The target was a thioredoxin family protein from Bacillota, with this sequence: MSFFSFGKKKNTETEQEANTPAANAGHAIASVKILGSGCASCNQLEKATKEALQERGLSVEIEHVRDFADISAYGVMSTPALVVNETVLSFGKVLKKKDVLALLETFAGTAGQ

Its site spanned loops, strands and helices, and was bound in the model by an antibody Fv that started as: VH: EVQLQESGPSLVKPSQTLSLTCSVTGDSITSDFWSWIRKFPGNKLEYMGYIDYFGRTYYHPSLKSRISITRDTSKNQHYLQLSSVTTEDTATYYCANLLKGYWGEGTLVTVSA VL: DIVLTQSPATLSVTPGDSVSLSCRASQSIDGVLHWYQQKSHESPRLLIKYATQSVSGIPSRFSGSGSGTDFTLSINSVETEDFGMYFCQQAYGENITFGGGTKLEIK

The predicted pose of the binder on its target:
């Protein structure tokens, strides 16, 4: 019997929800996306966003949207961008954790309006 | 349809503060990012800065000590102030939504003694 | 800041000619490059977004190509209404910048 080397598999393929009309009435953060080609700035924003979500105790997975046609469908012409519940909260900026926390707190407080 | 219109004085004396208004119709200024750009004689464009969804601002570093962008959400207007102007600040000033590619008509401001 | 160098500075053509305008970035901006047209006494008009994507209401004779550092705006069969200034704009980094422009003029 041959020895098998066995790594962890994560089958986490998730259908992308870009181009779906935004349902932004809720206060609960249900989706988080980073729009950008995977540049250094995009990775910095993703890291800051992950840290901010962790500090708020949220387990929402971050989706990184890299295809420019999909990015453009959000009406965004600058990268990187942060999208929460299909609402663009920031673009053209590399935010630090503190800035992302402020945006998330403001979004949660105004999401129903 | 979204329309942007710049207004303000066409002549400003050196050392004074240039003050311009951008009036927006067809969209809410709280739903997007709004920018100021200027075009110098000789067709050079310079990005000046923006104001975001939440009233946070970004300023080009070369202008940071002299520029202020503010808004009045009840009038659906945003404003540019540029202090301590010199003849080098003579330009056509535009307000714009660079995310969607909308520009105002532009207003020529001449700085002259 | 990311510097965008447009060439040529001036391009003289006859209506019906096909032309290409160049924009070169000082570092990679992936595909976050937009093209604008500005005619005399008008505000800039967005022609192409994200280097290659069409914009509603823009004639199909305008097209864009390129990625990374080298970008091209192509105009197939220039019309008299196309004469004016053309600017590229990068929005990859925090400091949005514009190219110096190419003037398209009648020969």

The light chain faced target residues Ser37, Cys39 and Phe68 through Thr79, while the heavy chain covered the Thr87–Phe91 strand and the helix bearing Leu103. H: and L: mark antibody residues, numbered sequentially along each chain; unprefixed residues are the target's. All structures and binding effects here were computed, not measured in a laboratory. Each mutant was built on and compared with the template, the best design up to that point.

## Mutant 1

H:Y53L/H:G101P replaced a tyrosine that lay against Thr87 and Val88, hydrogen-bonding to the latter's backbone, and a glycine with no lasting contact. The pair was predicted to be beneficial and became the template. Both new residues merely grazed the target, but the Fv shifted, bringing H:Phe54 onto Phe107. Proline may have stiffened CDR-H3, though neither replacement was tested alone.

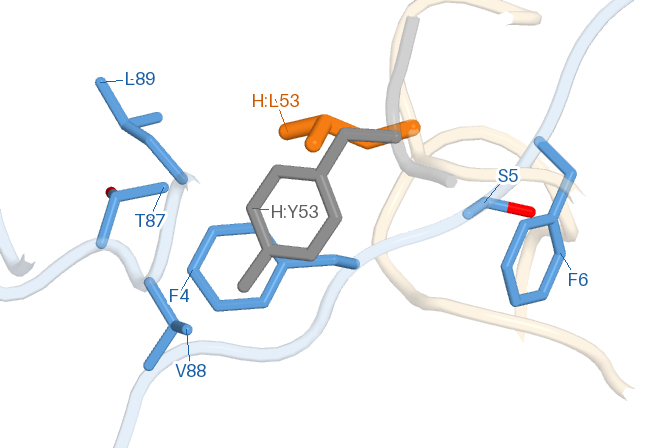
H:Y53L near Thr87, Val88 and Leu89, with the old binder overlaid on the new pose (old side chain gray, new orange, target residues blue). In every panel, a dashed line is a polar contact in that particular model; the text counts only contacts that most of the models share.

## Mutant 2

H:S28N changed a CDR-H1 serine that made no consistent target contact. The replacement was predicted to be neutral and was not kept. Asparagine found no partner either, which probably explains the indifference.

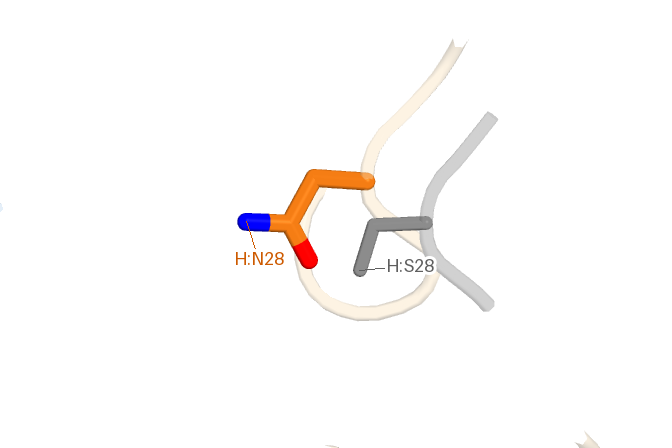
H:S28N, with no target residue close enough to draw.

## Mutant 3

In H:F33H/H:L98S, the original phenylalanine rested on Val88, Leu89 and Phe91, and the leucine brushed Met77. The modelled interaction got stronger, making this the new template. H:His33 stayed against Leu89 and Phe91 and hydrogen-bonded to the Val88 backbone. H:Ser98 met Phe91, and H:Leu99 reached Gly75 and Val76. A polar ring may suit this strand, while the smaller serine may have let CDR-H3 settle closer; their contributions were not separated.

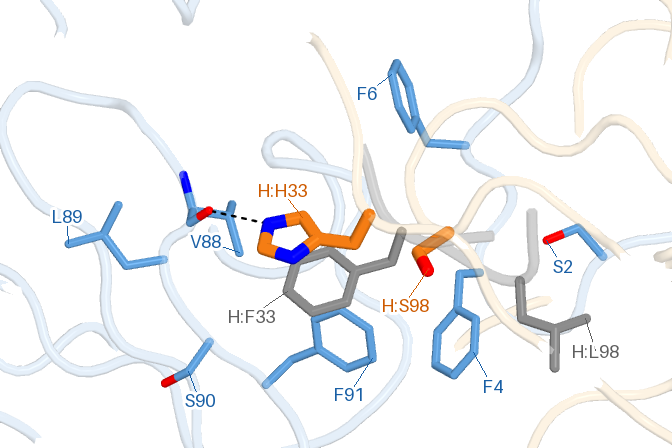
H:F33H/H:L98S beside Val88, Leu89, Ser90 and Phe91.

## Mutant 4

H:F54Y/H:P101G altered a ring nestled against Leu89, Leu103, Thr106 and Phe107, and a proline now clear of the target. This was predicted to diminish binding. Tyrosine lost Leu103, and glycine touched nothing. Either a hydroxyl on a largely hydrophobic patch or a looser loop could have been responsible.

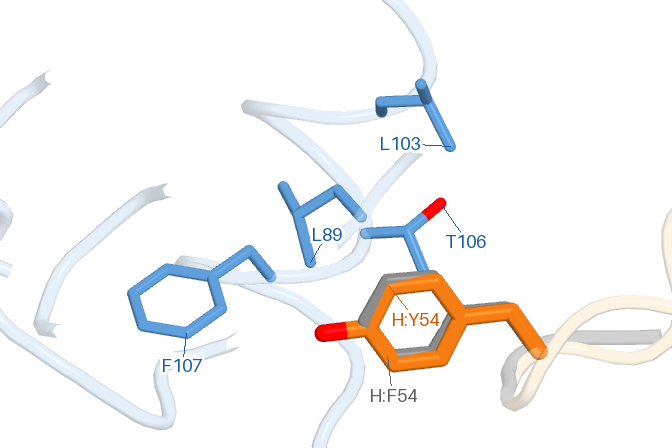
H:F54Y facing Leu89, Leu103, Thr106 and Phe107.

## Mutant 5

H:S98I/H:P101E exchanged the serine against Phe91 and the same non-contacting proline. The combination was predicted to be deleterious. Isoleucine left Phe91 and only skimmed Met77, while glutamate had no partner. Extra bulk or the loss of proline may have reshaped CDR-H3.

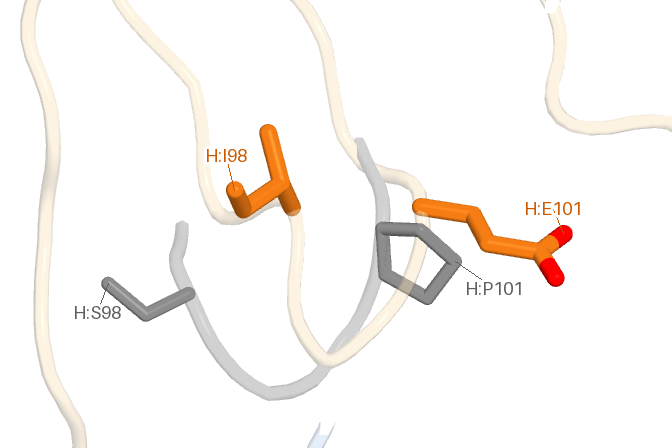
H:S98I/H:P101E, with the old binder overlaid on the new pose and no target residue near enough to draw.

## Mutant 6

H:K100Y replaced a lysine that glanced off Phe4. Predicted binding hardly moved, so the template stayed. Tyrosine leaned on Phe3, but this N-terminal stretch is probably flexible and may offer little anchorage.

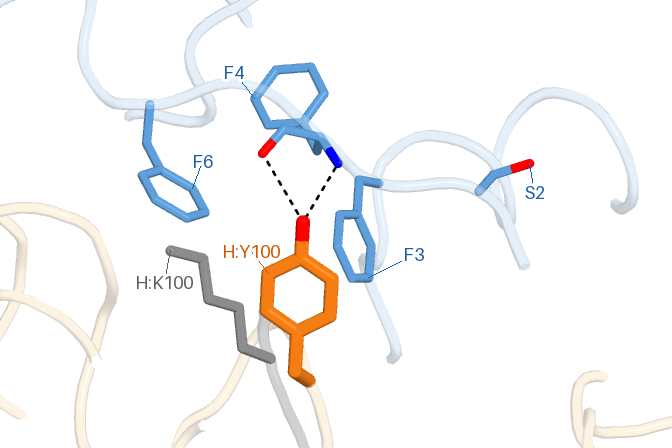
H:K100Y near Phe3, Phe4 and Phe6.

## Mutant 7

L:Y50K removed a tyrosine that sat among Phe68, Ile71, Ser72, Val76 and Met77 and hydrogen-bonded to the Val76 backbone. It was predicted to be strongly deleterious. The complex could no longer be modelled reliably, so the new contacts were unknown. A flexible, charged lysine was presumably a poor substitute for a broad ring in these mostly nonpolar surroundings.

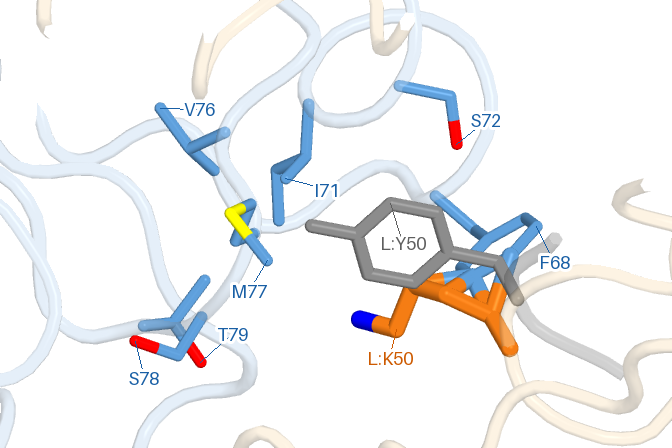
L:Y50K with Phe68, Ile71, Ser72, Val76 and Met77.

## Mutant 8

H:F54V shortened the side chain lying on Leu89, Leu103, Thr106 and Phe107. The modelled interaction got weaker. Valine held no lasting contact, suggesting that hydrophobicity was not enough without the reach to cover this patch.

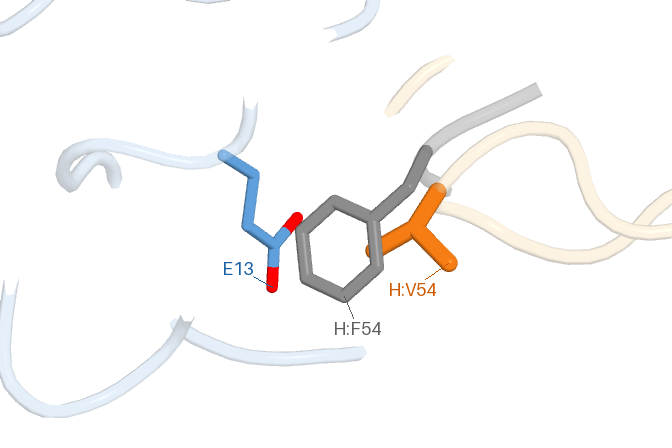
H:F54V and Glu13, with the old binder overlaid on the new pose.

## Mutant 9

L:G31V/L:Y50K changed a glycine at the edge of Phe68 along with the tyrosine lodged between Phe68 and Met77. Predicted binding fell sharply, and no dependable binding geometry emerged. L:Y50K had done the same alone, so valine evidently offered no rescue, but its own effect remained unknown.

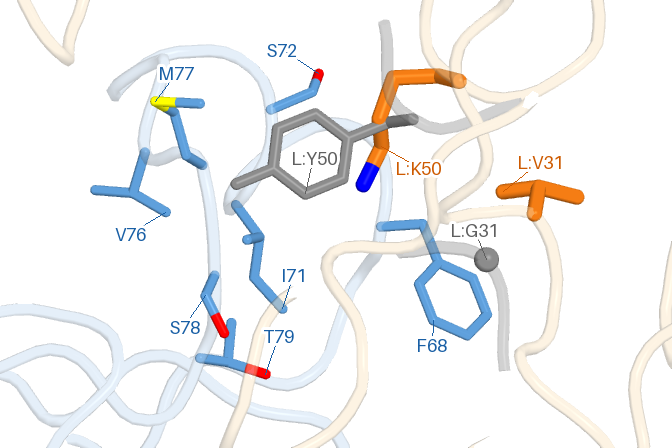
L:G31V/L:Y50K with Phe68, Ile71, Val76 and Met77.

## Mutant 10

Before L:H34Y/L:E94P, the histidine touched Met77 and hydrogen-bonded to its backbone; the glutamate lay along Lys93 and Val94, bonding to the Val94 backbone. The pair was predicted to diminish binding greatly. L:Tyr34 bonded to the Val76 and Met77 backbones, but L:Leu46 and L:Tyr50 lost Met77, and L:Pro94 only brushed Gly92. Crowding around Met77, losing the glutamate's grip, or both may have outweighed the added bonding.

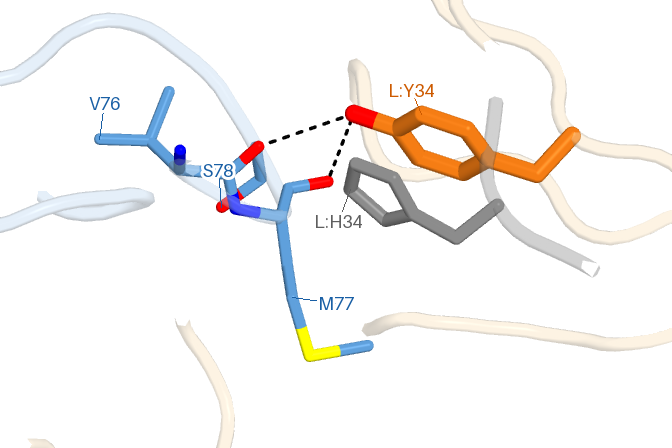
L:H34Y beside Val76, Met77 and Ser78.

## Mutant 11

L:Q89F replaced a glutamine with no regular target contact. The result was predicted to be neutral, and the template was retained. Phenylalanine reached Met77, as did H:Tyr47 and H:Leu99, but H:Ser98 left Phe91, H:Tyr58 left Lys93, and packing on Ser37 was lost. Gains and losses apparently cancelled.

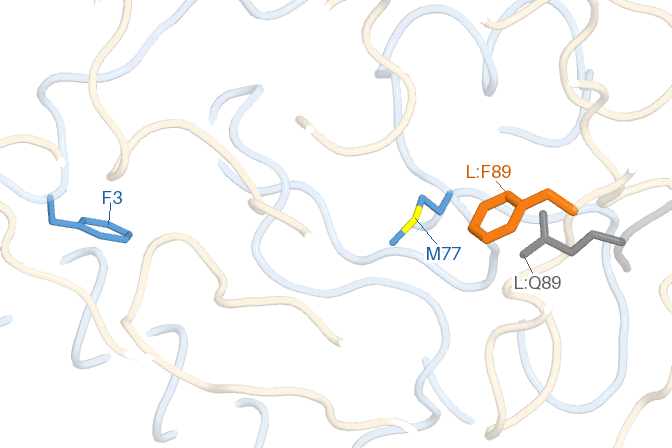
L:Q89F with Met77 and Phe3.

## Mutant 12

H:H33V/H:Y59Q changed the histidine engaging the Val88 backbone, Leu89 and Phe91, plus a tyrosine outside the interface. This mutant was predicted to be deleterious. Valine kept only Phe91, and glutamine touched nothing. Losing the ring and its hydrogen bond was the likelier cause, although H:Y59Q could have acted indirectly.

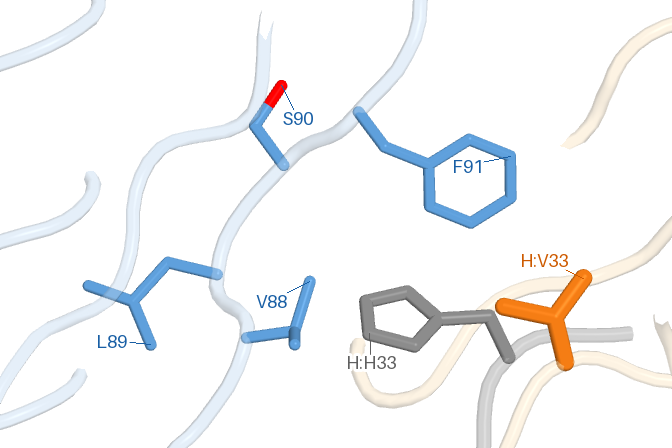
H:H33V against Val88, Leu89, Ser90 and Phe91.

## Mutant 13

L:A91G trimmed an alanine that pressed on Ser78 and formed a backbone-to-backbone hydrogen bond with Thr79. It was predicted to boost binding and was carried into the template. Glycine preserved the bond, and L:Ile96 moved onto Ser78, although L:Tyr50 lost Met77. Removing the methyl group probably let CDR-L3 fit the target loop more comfortably.

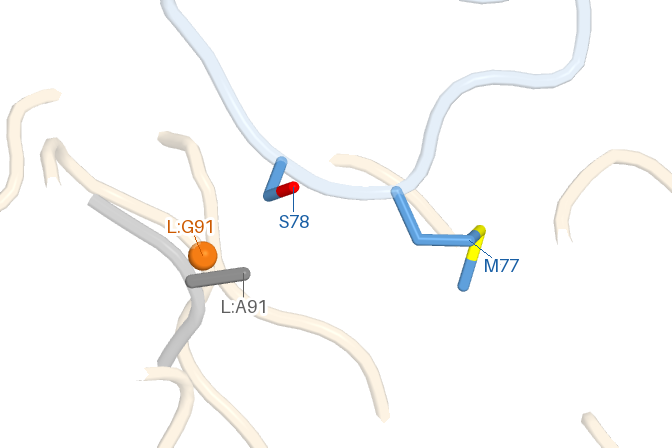
L:A91G near Met77 and Ser78, with the old binder overlaid on the new pose.

## Mutant 14

H:F54W/L:Y50S replaced the phenylalanine on the Leu89/Leu103 patch and the tyrosine contacting Phe68, Ile71, Ser72 and the Val76 backbone. The modelled interaction weakened. Tryptophan retained the phenylalanine's partners, whereas serine kept only Phe68, and L:Lys49 and L:Gln53 lost their hydrogen bonds to Ser72. That pointed toward the missing tyrosine, without establishing that tryptophan was harmless.

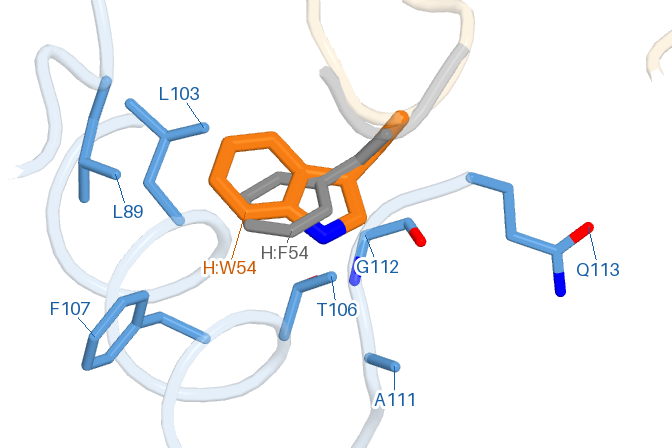
H:F54W among Leu89, Leu103, Thr106 and Phe107.

## Mutant 15

L:Q89M changed a glutamine that now just reached Met77. No real change in binding was predicted, and it was not adopted. Methionine rested against Met77, but as with phenylalanine, extra nonpolar contact from this position seemed to earn little.

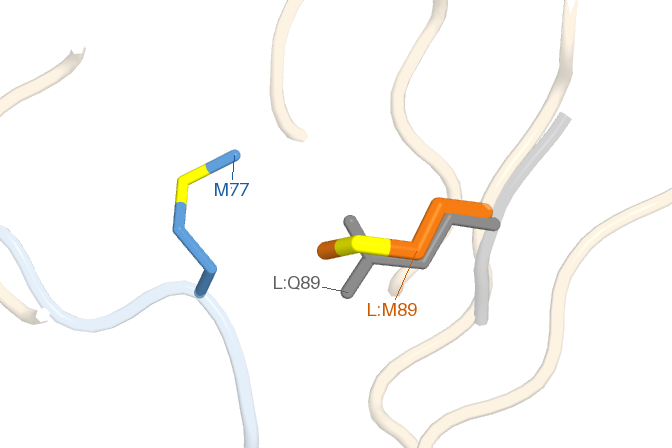
L:Q89M next to Met77.

## Mutant 16

H:R56M/L:G31M replaced an arginine hydrogen-bonded to Thr106 and the glycine bordering Phe68. Together they were predicted to be neutral, leaving the template unchanged. H:Met56 had no stable partner, L:Met31 settled on Phe68, and packing on Ser37 and Val94 slipped. The changes may have offset each other, or each may have mattered little.

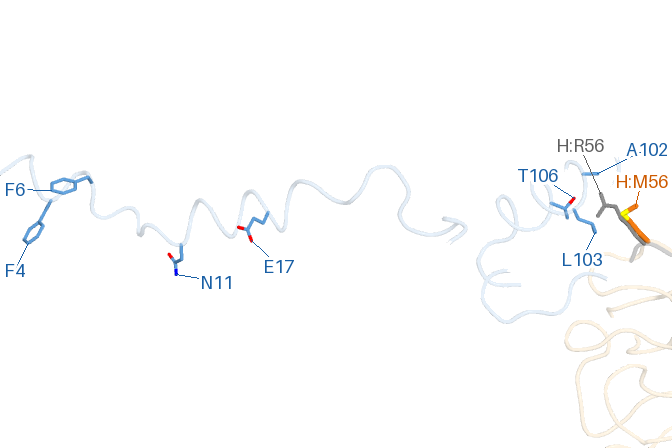
H:R56M near Ala102, Leu103 and Thr106.

## Mutant 17

In L:V32R/L:Q53N, the original valine touched Phe68, and the glutamine hydrogen-bonded to Ser72 and the Phe68 backbone. The pair was predicted to diminish binding. Arginine kept Phe68 and bonded to Thr79 and the Ser37 backbone, but L:Asp30 lost Ser37, and asparagine no longer made the glutamine's bonds. The shorter amide, the bulky arginine or both probably disrupted more than was gained.

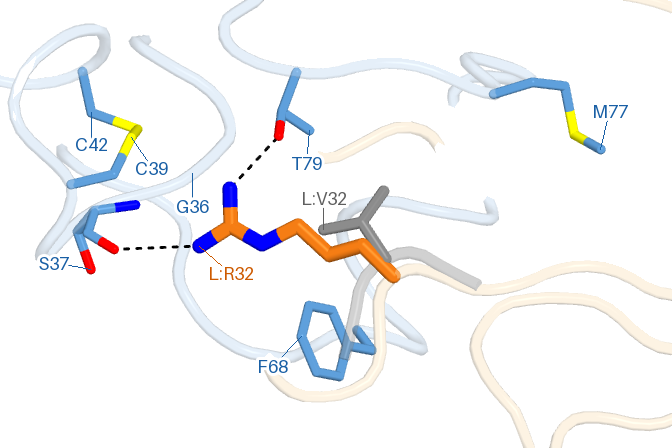
L:V32R with Ser37, Phe68 and Thr79.

## Mutant 18

H:H33F/L:G91A restored starting residues in place of the histidine bonded to the Val88 backbone and the glycine bonded to Thr79. The modelled interaction got weaker. Phenylalanine spread across Val88 through Phe91 without the hydrogen bond, and alanine returned to Ser78 as L:Ile96 left it. The result agreed with mutant 13's preference for glycine, but did not isolate the histidine's value.

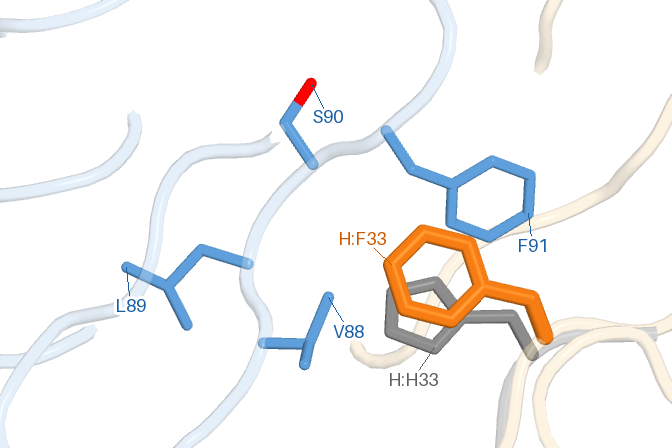
H:H33F along Val88, Leu89, Ser90 and Phe91.

## The final design

Mutant 13 was the best overall, carrying H:F33H/H:Y53L/H:L98S/H:G101P/L:A91G. It had a confidently modelled interface and was predicted to bind far better than the starting Fv.

Final sequences: VH: EVQLQESGPSLVKPSQTLSLTCSVTGDSITSDHWSWIRKFPGNKLEYMGYIDLFGRTYYHPSLKSRISITRDTSKNQHYLQLSSVTTEDTATYYCANSLKPYWGEGTLVTVSA VL: DIVLTQSPATLSVTPGDSVSLSCRASQSIDGVLHWYQQKSHESPRLLIKYATQSVSGIPSRFSGSGSGTDFTLSINSVETEDFGMYFCQQGYGENITFGGGTKLEIK

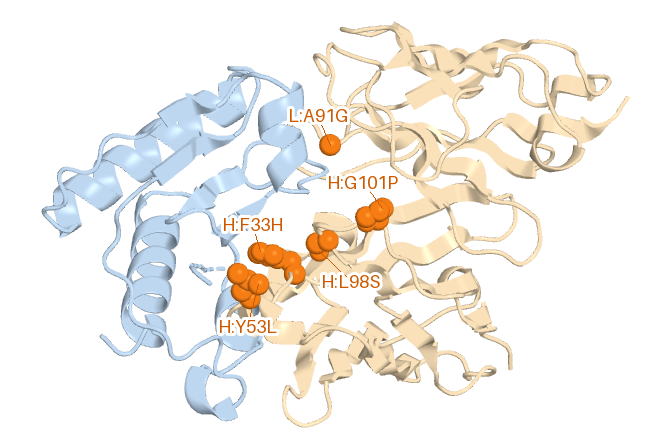
The whole final complex, with the target pale blue, the binder pale orange and side chains differing from the start as orange spheres.

The predictions favored an aromatic residue on each of two hydrophobic patches: L:Tyr50 against Phe68 and Ile71, its hydroxyl suited to the Val76 backbone, and H:Phe54 against Leu89, Leu103 and Phe107. Between them, they favored a close fit to exposed target backbone, with glycine at L:91 pairing with Thr79. H:His33 at Val88, small H:Ser98 at Phe91 and H:Pro101 also belonged to the preferred combination, though none was tested alone.

Designs were predicted to fare better when they kept L:His34 at Met77, L:Glu94 along Lys93 and Val94, and the long amide of L:Gln53 at Ser72, again on evidence from paired replacements. The clearest things to avoid were lysine at L:50 and a short side chain like valine at H:54. Added contact with Met77 from L:89, or with the target's N-terminal stretch, brought no predicted benefit.